# Designing an antibody Fv against a Streptomyces DUF4129 domain-containing protein

Target sequence: MGEARATDVVGAACEALVAGLDSPALRILAACTRGEAEYDVPDLLPAALDELGLTFYPRDSEAGREAAVRALADQMLAGRLTPRELALRIHQRFGHQLPLAERLAELDDEYDILEYGDRTPAQIDAEVTAEARRLASGAGNDPIPRS

Starting Fv, with each chain numbered sequentially: VH: DVQLQESGPSLVKPSQTLSLTCSVTGDLTIVDSLSWIRKFPGNRLEYMGYVYDFLFTDYNPSLKSRISITRDTSKNQYYLDLNSVTTEDTATYYCANSRHDYWGQGTLVTVSA VL: DIVLTQSPATLSVTPGNSVSLSCRASQSLGKYLHWYQQKSHESPRLLIKYATFLLSGIPSRFSGSGSGTDFTLSINSVETEDFGMYFCQQSYPEILTFGGGTKLEIK

Structure prediction before any mutation:
Amino acid sequence: MGEARATDVVGAACEALVAGLDSPALRILAACTRGEAEYDVPDLLPAALDELGLTFYPRDSEAGREAAVRALADQMLAGRLTPRELALRIHQRFGHQLPLAERLAELDDEYDILEYGDRTPAQIDAEVTAEARRLASGAGNDPIPRS
Amino acid sequence: DVQLQESGPSLVKPSQTLSLTCSVTGDLTIVDSLSWIRKFPGNRLEYMGYVYDFLFTDYNPSLKSRISITRDTSKNQYYLDLNSVTTEDTATYYCANSRHDYWGQGTLVTVSA
Amino acid sequence: DIVLTQSPATLSVTPGNSVSLSCRASQSLGKYLHWYQQKSHESPRLLIKYATFLLSGIPSRFSGSGSGTDFTLSINSVETEDFGMYFCQQSYPEILTFGGGTKLEIK
């Protein structure tokens, strides 16, 4: 996770409350004024994530990087990203240092040389989508917990 | 086609914050994330970092304690803030798209007392 | 940390002659090496992606070769408009770095 403007985090907290996610720290974040947000957000965000039952990963851990890859894949499948945007974000963020992300990074290379090859954007989009579905199904060694 | 243009002060005093804006016009789909690169006197280039959205930004470790790169999507603008500048931050500052095939013209910032 | 070493630092050439510029990486980059030109008072211009792919609009006298740790930019029959700085840049693995540059100047 990189740095974000505090007001963008406050806006995201409001959207989460509208979507039905709720916690004491989330309510405090959503109630921040613009002046308070820069002061309070760094202290409140980890607590809000923990209160929602979301996993808090140490910065730059492999587990955290893998969780981010799967979350981006899910956002693409939900229509919040295009296949091209997914491939680019993965390649730019993780390079070639994360095995789970390697196929998406390679597909970004194919977008980048599209005008020199025989592939169409639709063909590459289809491969990105297939990979995103593979990642969402839990492929890549992570066991899926059952309750 | 897309145009990128840097703007901001050309002179900043030591210890102040250098603040620059990159404005994007034209085909906005070409700019998917925004990078800042600077060129020092003596022609050395340094990649400073990028911003994608509020969740995804990354910075050159050498600058991490004093750099912030942000965006305002409603204005199609991207921002560079570099805190606590010294004369060694004198450089021409460029913004560029993620694939580095579109660059702004660059803006020279001199840090001088 | 990936270090890109460009040589020579300065290369003097008479227009019409051909030159080769070297970029050597401290570890293997595979194909993830890119070449830029920067003339005086201009922004950097991307010439070649992925060691060998010449961008549209770049004259065919430019070519790139190499992989792994040793990369070469070649200019056949240098023209006066080619003088300036040339940089290599790596995009593997996480943060991009540039080489120190080669200045191509008239002999």

All structures here are predicted, and the binding outcomes are computed from them rather than measured.

## Light Y50A and light L55F

Light Tyr50, in CDR-L2, hydrogen-bonds to target Asp109 and Asp112 and lies against both and Ile113. Light Leu55 only grazes target Tyr116. With Y50A and L55F, the Fv is predicted to be a far poorer binder than the template, which remains the starting sequence.

No reliable pose emerges, so there are no new contacts to read. Losing the tyrosine ring is a plausible cause, but the bulkier Phe55 may contribute.

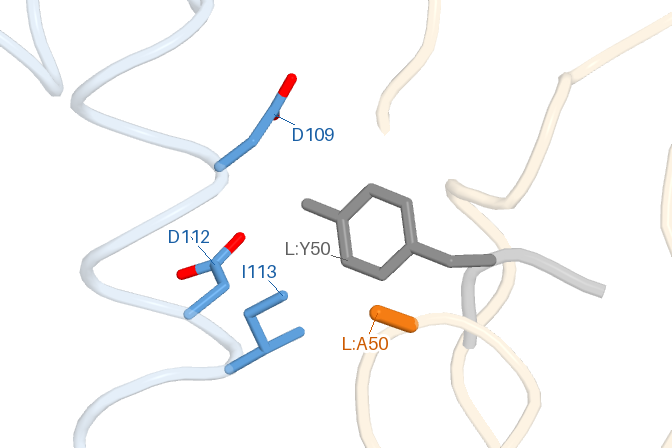
Light Y50A beside target Asp109, Asp112 and Ile113, with the old side chain gray, the new one orange and target residues blue. Only one of the repeated predictions is pictured each time, with dashes for its possible hydrogen bonds; the discussion ignores those that don't recur across predictions.

## Light P93G

Light Pro93, in CDR-L3, rests against target Gln97. If P93G is introduced, the predicted verdict for binding is a large improvement, and this design becomes the template.

Gly93 itself only brushes target Gly95 and Gln97, but the pose shifts. Light Tyr92 gains a backbone-to-backbone hydrogen bond with target His96 and contact with Gln97, while light Tyr32 loses its hydrogen bond to His96. Removing proline's constraint probably lets CDR-L3 settle against this target loop.

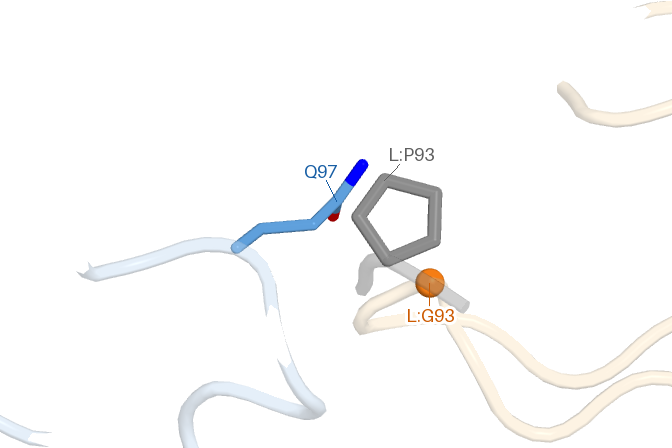
Light P93G with target Gln97.

## Heavy Y52F and light F53L

Heavy Tyr52, in CDR-H2, hydrogen-bonds to target Glu85 and leans on Arg89. Light Phe53 covers target Ile113 and Tyr116. This variant's predicted affinity is higher than the template's, and both replacements are carried forward.

Heavy Phe52 gives up the hydrogen bond but now contacts target Leu88, Arg89 and Gln92, and heavy Tyr47 gains a hydrogen bond to Gln92. Light Leu53 keeps both partners. The ring may sit better along the helix without its hydroxyl, though neither replacement is tested alone.

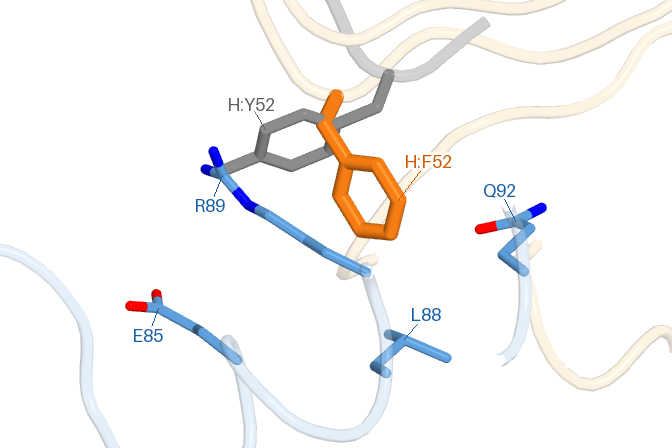
Heavy Y52F with target Glu85, Leu88, Arg89 and Gln92.

## Heavy F54D and light Y32S

Heavy Phe54 touches target Ala12. Light Tyr32, in CDR-L1, lies against target His96 and Asp109 and hydrogen-bonds to the latter. Together, F54D and Y32S give what is likely a better binder in the model, and this becomes the template.

Heavy Asp54 has no lasting contact, and light Ser32 hardly reaches the old partners. The pose shifts: light Lys49 gains contact with target Tyr116 and a hydrogen bond to the Asp112 backbone, and light Leu54 replaces light Ser56 in bonding to Tyr116 through its backbone. Removing the two rings may let the Fv reseat, but their shares cannot be separated.

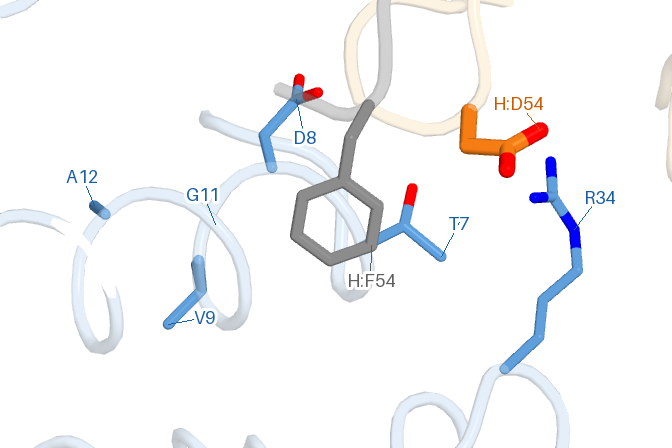
Heavy F54D near target Asp8, Val9, Gly11 and Ala12.

## Heavy Y50Q and heavy D58L

Heavy Tyr50 sits against target Gln92, and heavy Asp58 forms a salt bridge with target Arg93. With both replacements, the computed verdict is essentially no change, and the template stays.

Heavy Gln50 still meets Gln92, and heavy Leu58 lies against Gln92 and Arg93. That nonpolar contact may offset the loss of two salt bridges, the one at heavy 58 and the one from heavy Asp53 to target Arg89.

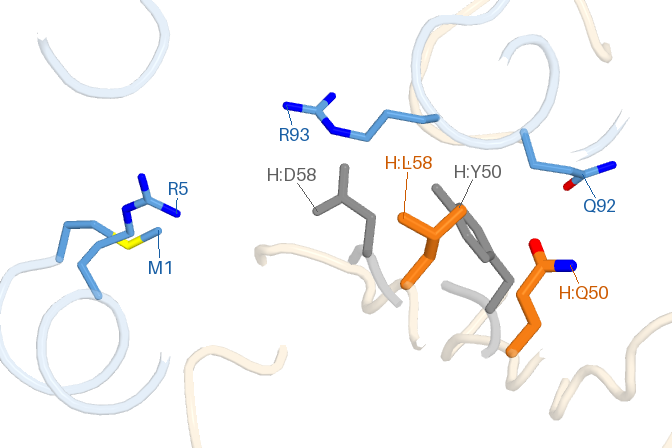
Heavy D58L and Y50Q with target Gln92 and Arg93.

## Light K49R and light G93Q

Light Lys49, a framework residue, forms salt bridges with target Asp112 and Glu115, bonds to the Asp112 backbone and touches Tyr116. Light Gly93 skims target Gly95 and Gln97. The variant's modelled affinity is far lower than the template's, so it is dropped.

Light Arg49 keeps the charge yet scarcely reaches Asp112. Light Gln93 contacts Gln97, but neighboring Glu94 loses its salt bridge to target Arg65 and its backbone bond to Gln97. Either a poorly fitting arginine or the loss of glycine's freedom could be responsible.

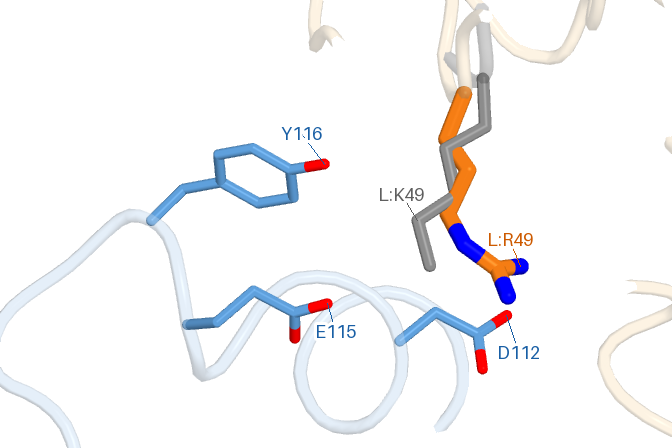
Light K49R with target Asp112, Glu115 and Tyr116.

## Heavy S98L and light L53F

Heavy Ser98, in CDR-H3, touches target Leu88, and light Leu53 contacts target Ile113 and Tyr116. S98L with L53F is predicted to be on par with the template and is not kept.

Heavy Leu98 finds no consistent partner, while the restored light Phe53 contacts the same pair as leucine. Either hydrophobic side chain appears to suit that patch.

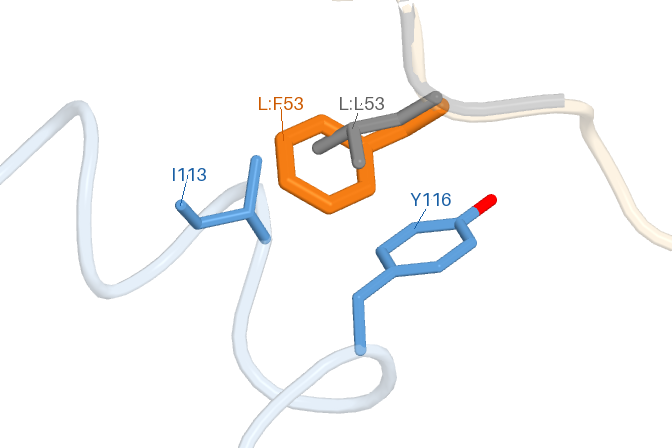
Light L53F with target Ile113 and Tyr116.

## Heavy F52E

Heavy Phe52 lies along target Leu88, Arg89 and Gln92. If F52E is introduced, binding is expected to stay about the same, and the template keeps phenylalanine.

Glu52 forms salt bridges with target Arg89 and Arg93, while heavy Asp53 loses its own to Arg89. Charge pairing seems to compensate for the ring's contacts without adding a net gain.

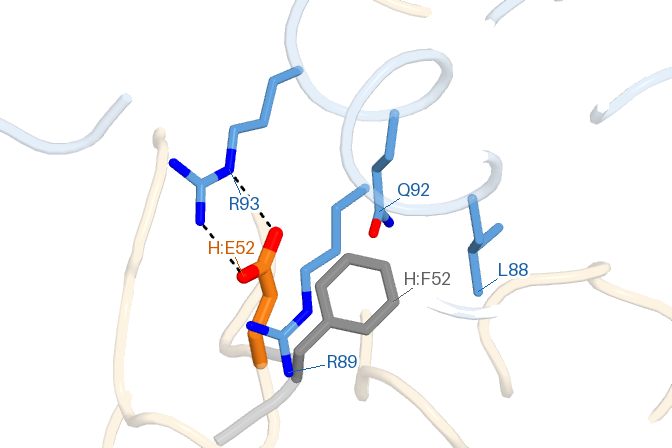
Heavy F52E with target Leu88, Arg89, Gln92 and Arg93.

## Light Y50F and light L55T

Light Tyr50 still hydrogen-bonds to target Asp109 and Asp112 and covers them and Ile113, while light Leu55 grazes target Tyr116. The variant's predicted affinity is about that of the template, which stays.

Light Phe50 loses the hydrogen bonds but keeps the ring contacts, and Thr55 remains marginal. The ring therefore seems to matter more than the hydroxyl.

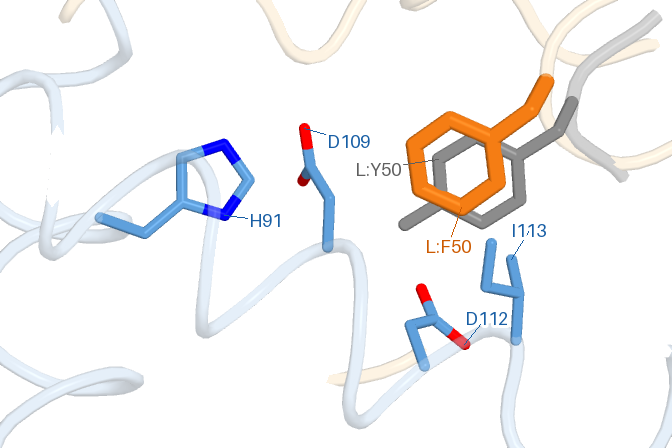
Light Y50F with target His91, Asp109, Asp112 and Ile113.

## Light Y50V

Here light Tyr50, the ring over target Asp109, Asp112 and Ile113, is replaced alone. Y50V gives a predicted poorer binder than the template and is dropped.

Val50 only just reaches Ile113, and light Lys49 and Leu54 lose contacts with target Tyr116. Valine is probably too short to cover this helix face, which fits the alanine and phenylalanine designs too.

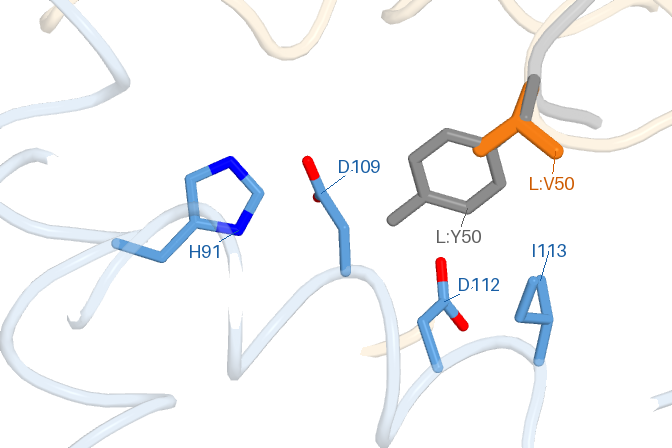
Light Y50V with target His91, Asp109, Asp112 and Ile113.

## Heavy S35T and heavy T57Y

Heavy Ser35 brushes target Gln92, and heavy Thr57 has no regular partner. With S35T and T57Y, the computed verdict is no real change, and neither is kept.

Heavy Thr35 stays marginal, and heavy Tyr57 only skims target Asp8. Both appear too peripheral to add much.

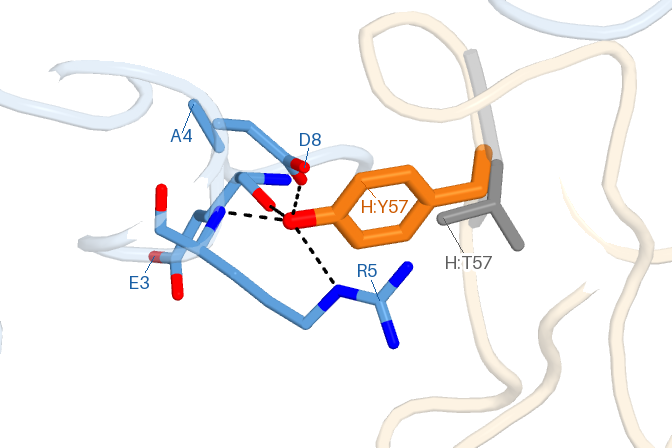
Heavy T57Y near target Glu3, Ala4, Arg5 and Asp8.

## Heavy R99N and light S91L

Heavy Arg99, in CDR-H3, forms salt bridges with target Asp108 and Asp112. Light Ser91 hydrogen-bonds through its backbone to target His91. This variant's affinity is predicted to be lower than the template's, so the template stays.

Heavy Asn99 makes only faint contact with target Arg84 and Asp112. Light Leu91 keeps the backbone bond and adds contact with His91. The lost salt bridges are the likelier cause, although R99N is not isolated.

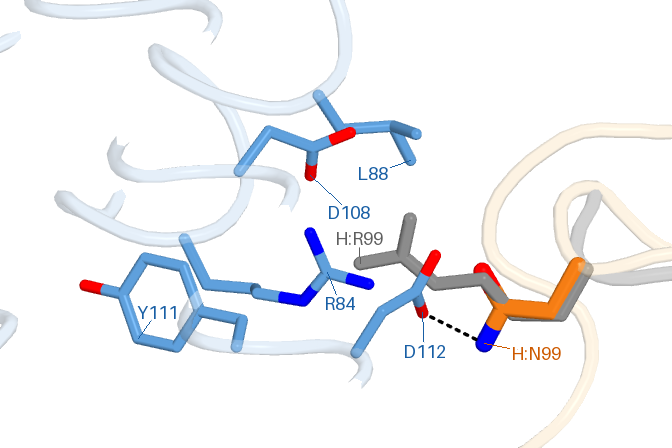
Heavy R99N with target Arg84, Asp108 and Asp112.

## Heavy Y50I and light S32R

Heavy Tyr50 contacts target Gln92, and light Ser32 lies at the fringe of target His96 and Asp109. Y50I with S32R is modelled as on par with the template and is not adopted.

Heavy Ile50 keeps the Gln92 contact. Light Arg32 hydrogen-bonds to His96 and pairs with Asp109, but heavy-chain contacts with target Leu72, Leu88 and Arg89 are lost. Gains and losses may cancel.

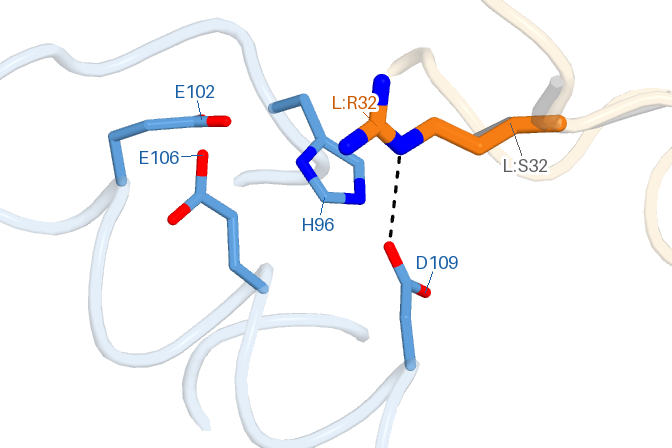
Light S32R with target His96, Glu102, Glu106 and Asp109.

## Heavy Y50N and heavy S98D

Heavy Tyr50 and Ser98 touch target Gln92 and Leu88, respectively. If both replacements are introduced, predicted binding is about unchanged, and the template stays.

Heavy Asn50 hydrogen-bonds to Gln92 while heavy Tyr47 stops doing so, apparently trading one bond for another. Heavy Asp98 keeps the Leu88 contact.

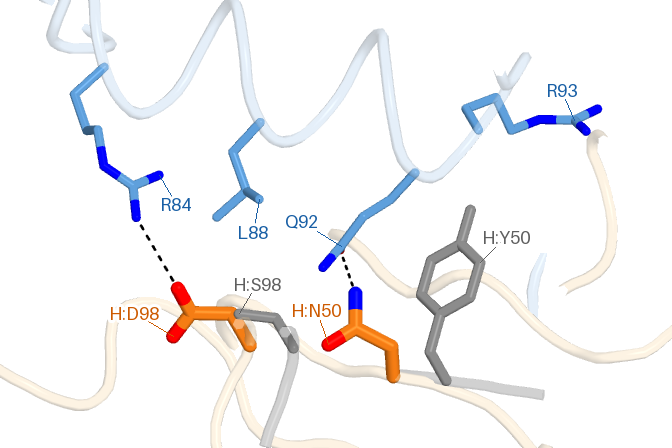
Heavy S98D and Y50N with target Arg84, Leu88, Gln92 and Arg93.

## Heavy L55G

Heavy Leu55, in CDR-H2, makes no persistent contact with the target. The L55G variant's expected affinity is about the same as the template's, and it is not kept.

Gly55 is equally unengaged. Heavy Tyr47, Asp53 and Phe56 lose contacts with target Gln92, Arg89 and Arg93, respectively, and the contacts do not explain why this costs so little.

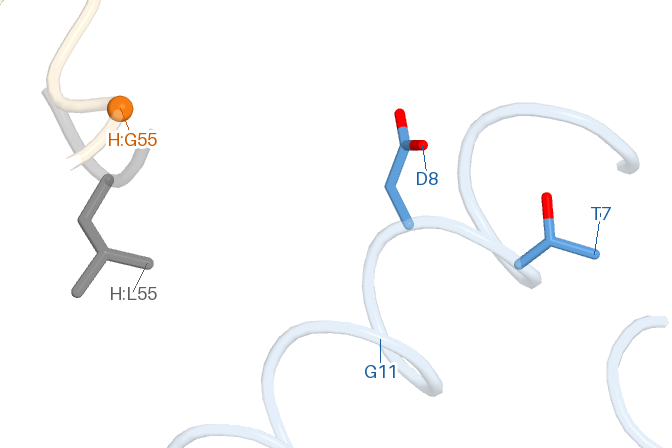
Heavy L55G near target Thr7, Asp8 and Gly11.

## The best design

The best design carries heavy Y52F and F54D with light Y32S, F53L and P93G. It is predicted to bind far better than the start, with a confidently modelled interface.

Its sequence: VH: DVQLQESGPSLVKPSQTLSLTCSVTGDLTIVDSLSWIRKFPGNRLEYMGYVFDDLFTDYNPSLKSRISITRDTSKNQYYLDLNSVTTEDTATYYCANSRHDYWGQGTLVTVSA VL: DIVLTQSPATLSVTPGNSVSLSCRASQSLGKSLHWYQQKSHESPRLLIKYATLLLSGIPSRFSGSGSGTDFTLSINSVETEDFGMYFCQQSYGEILTFGGGTKLEIK

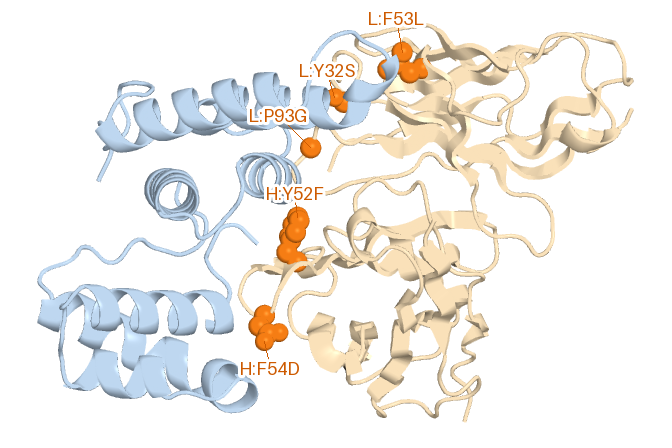
The final complex, with the target pale blue, the binder pale orange and side chains that differ from the start as orange spheres.

## What this target wants

On the acidic helix face from target Asp108 to Tyr116, the predictions favor an aromatic ring at light 50, flanked by the positive charges of light Lys49 and heavy Arg99. Leucine or phenylalanine at light 53 covers target Ile113 and Tyr116. At the target's His96 and Gln97 loop, they favor glycine at light 93, with light Tyr92 and Glu94 making backbone hydrogen bonds.

The helix from target Leu88 to Arg93 is more permissive. Heavy 52 accepts phenylalanine or glutamate, heavy Asp53 and Asp58 pair with the arginines, and heavy 50 tolerates varied side chains. The favored design also lacks the original rings at heavy 54 and light 32, which were removed together.

The predictions argue most directly against a small side chain at light 50. They also disfavor light K49R with G93Q and heavy R99N with light S91L, though each is tested only as a pair.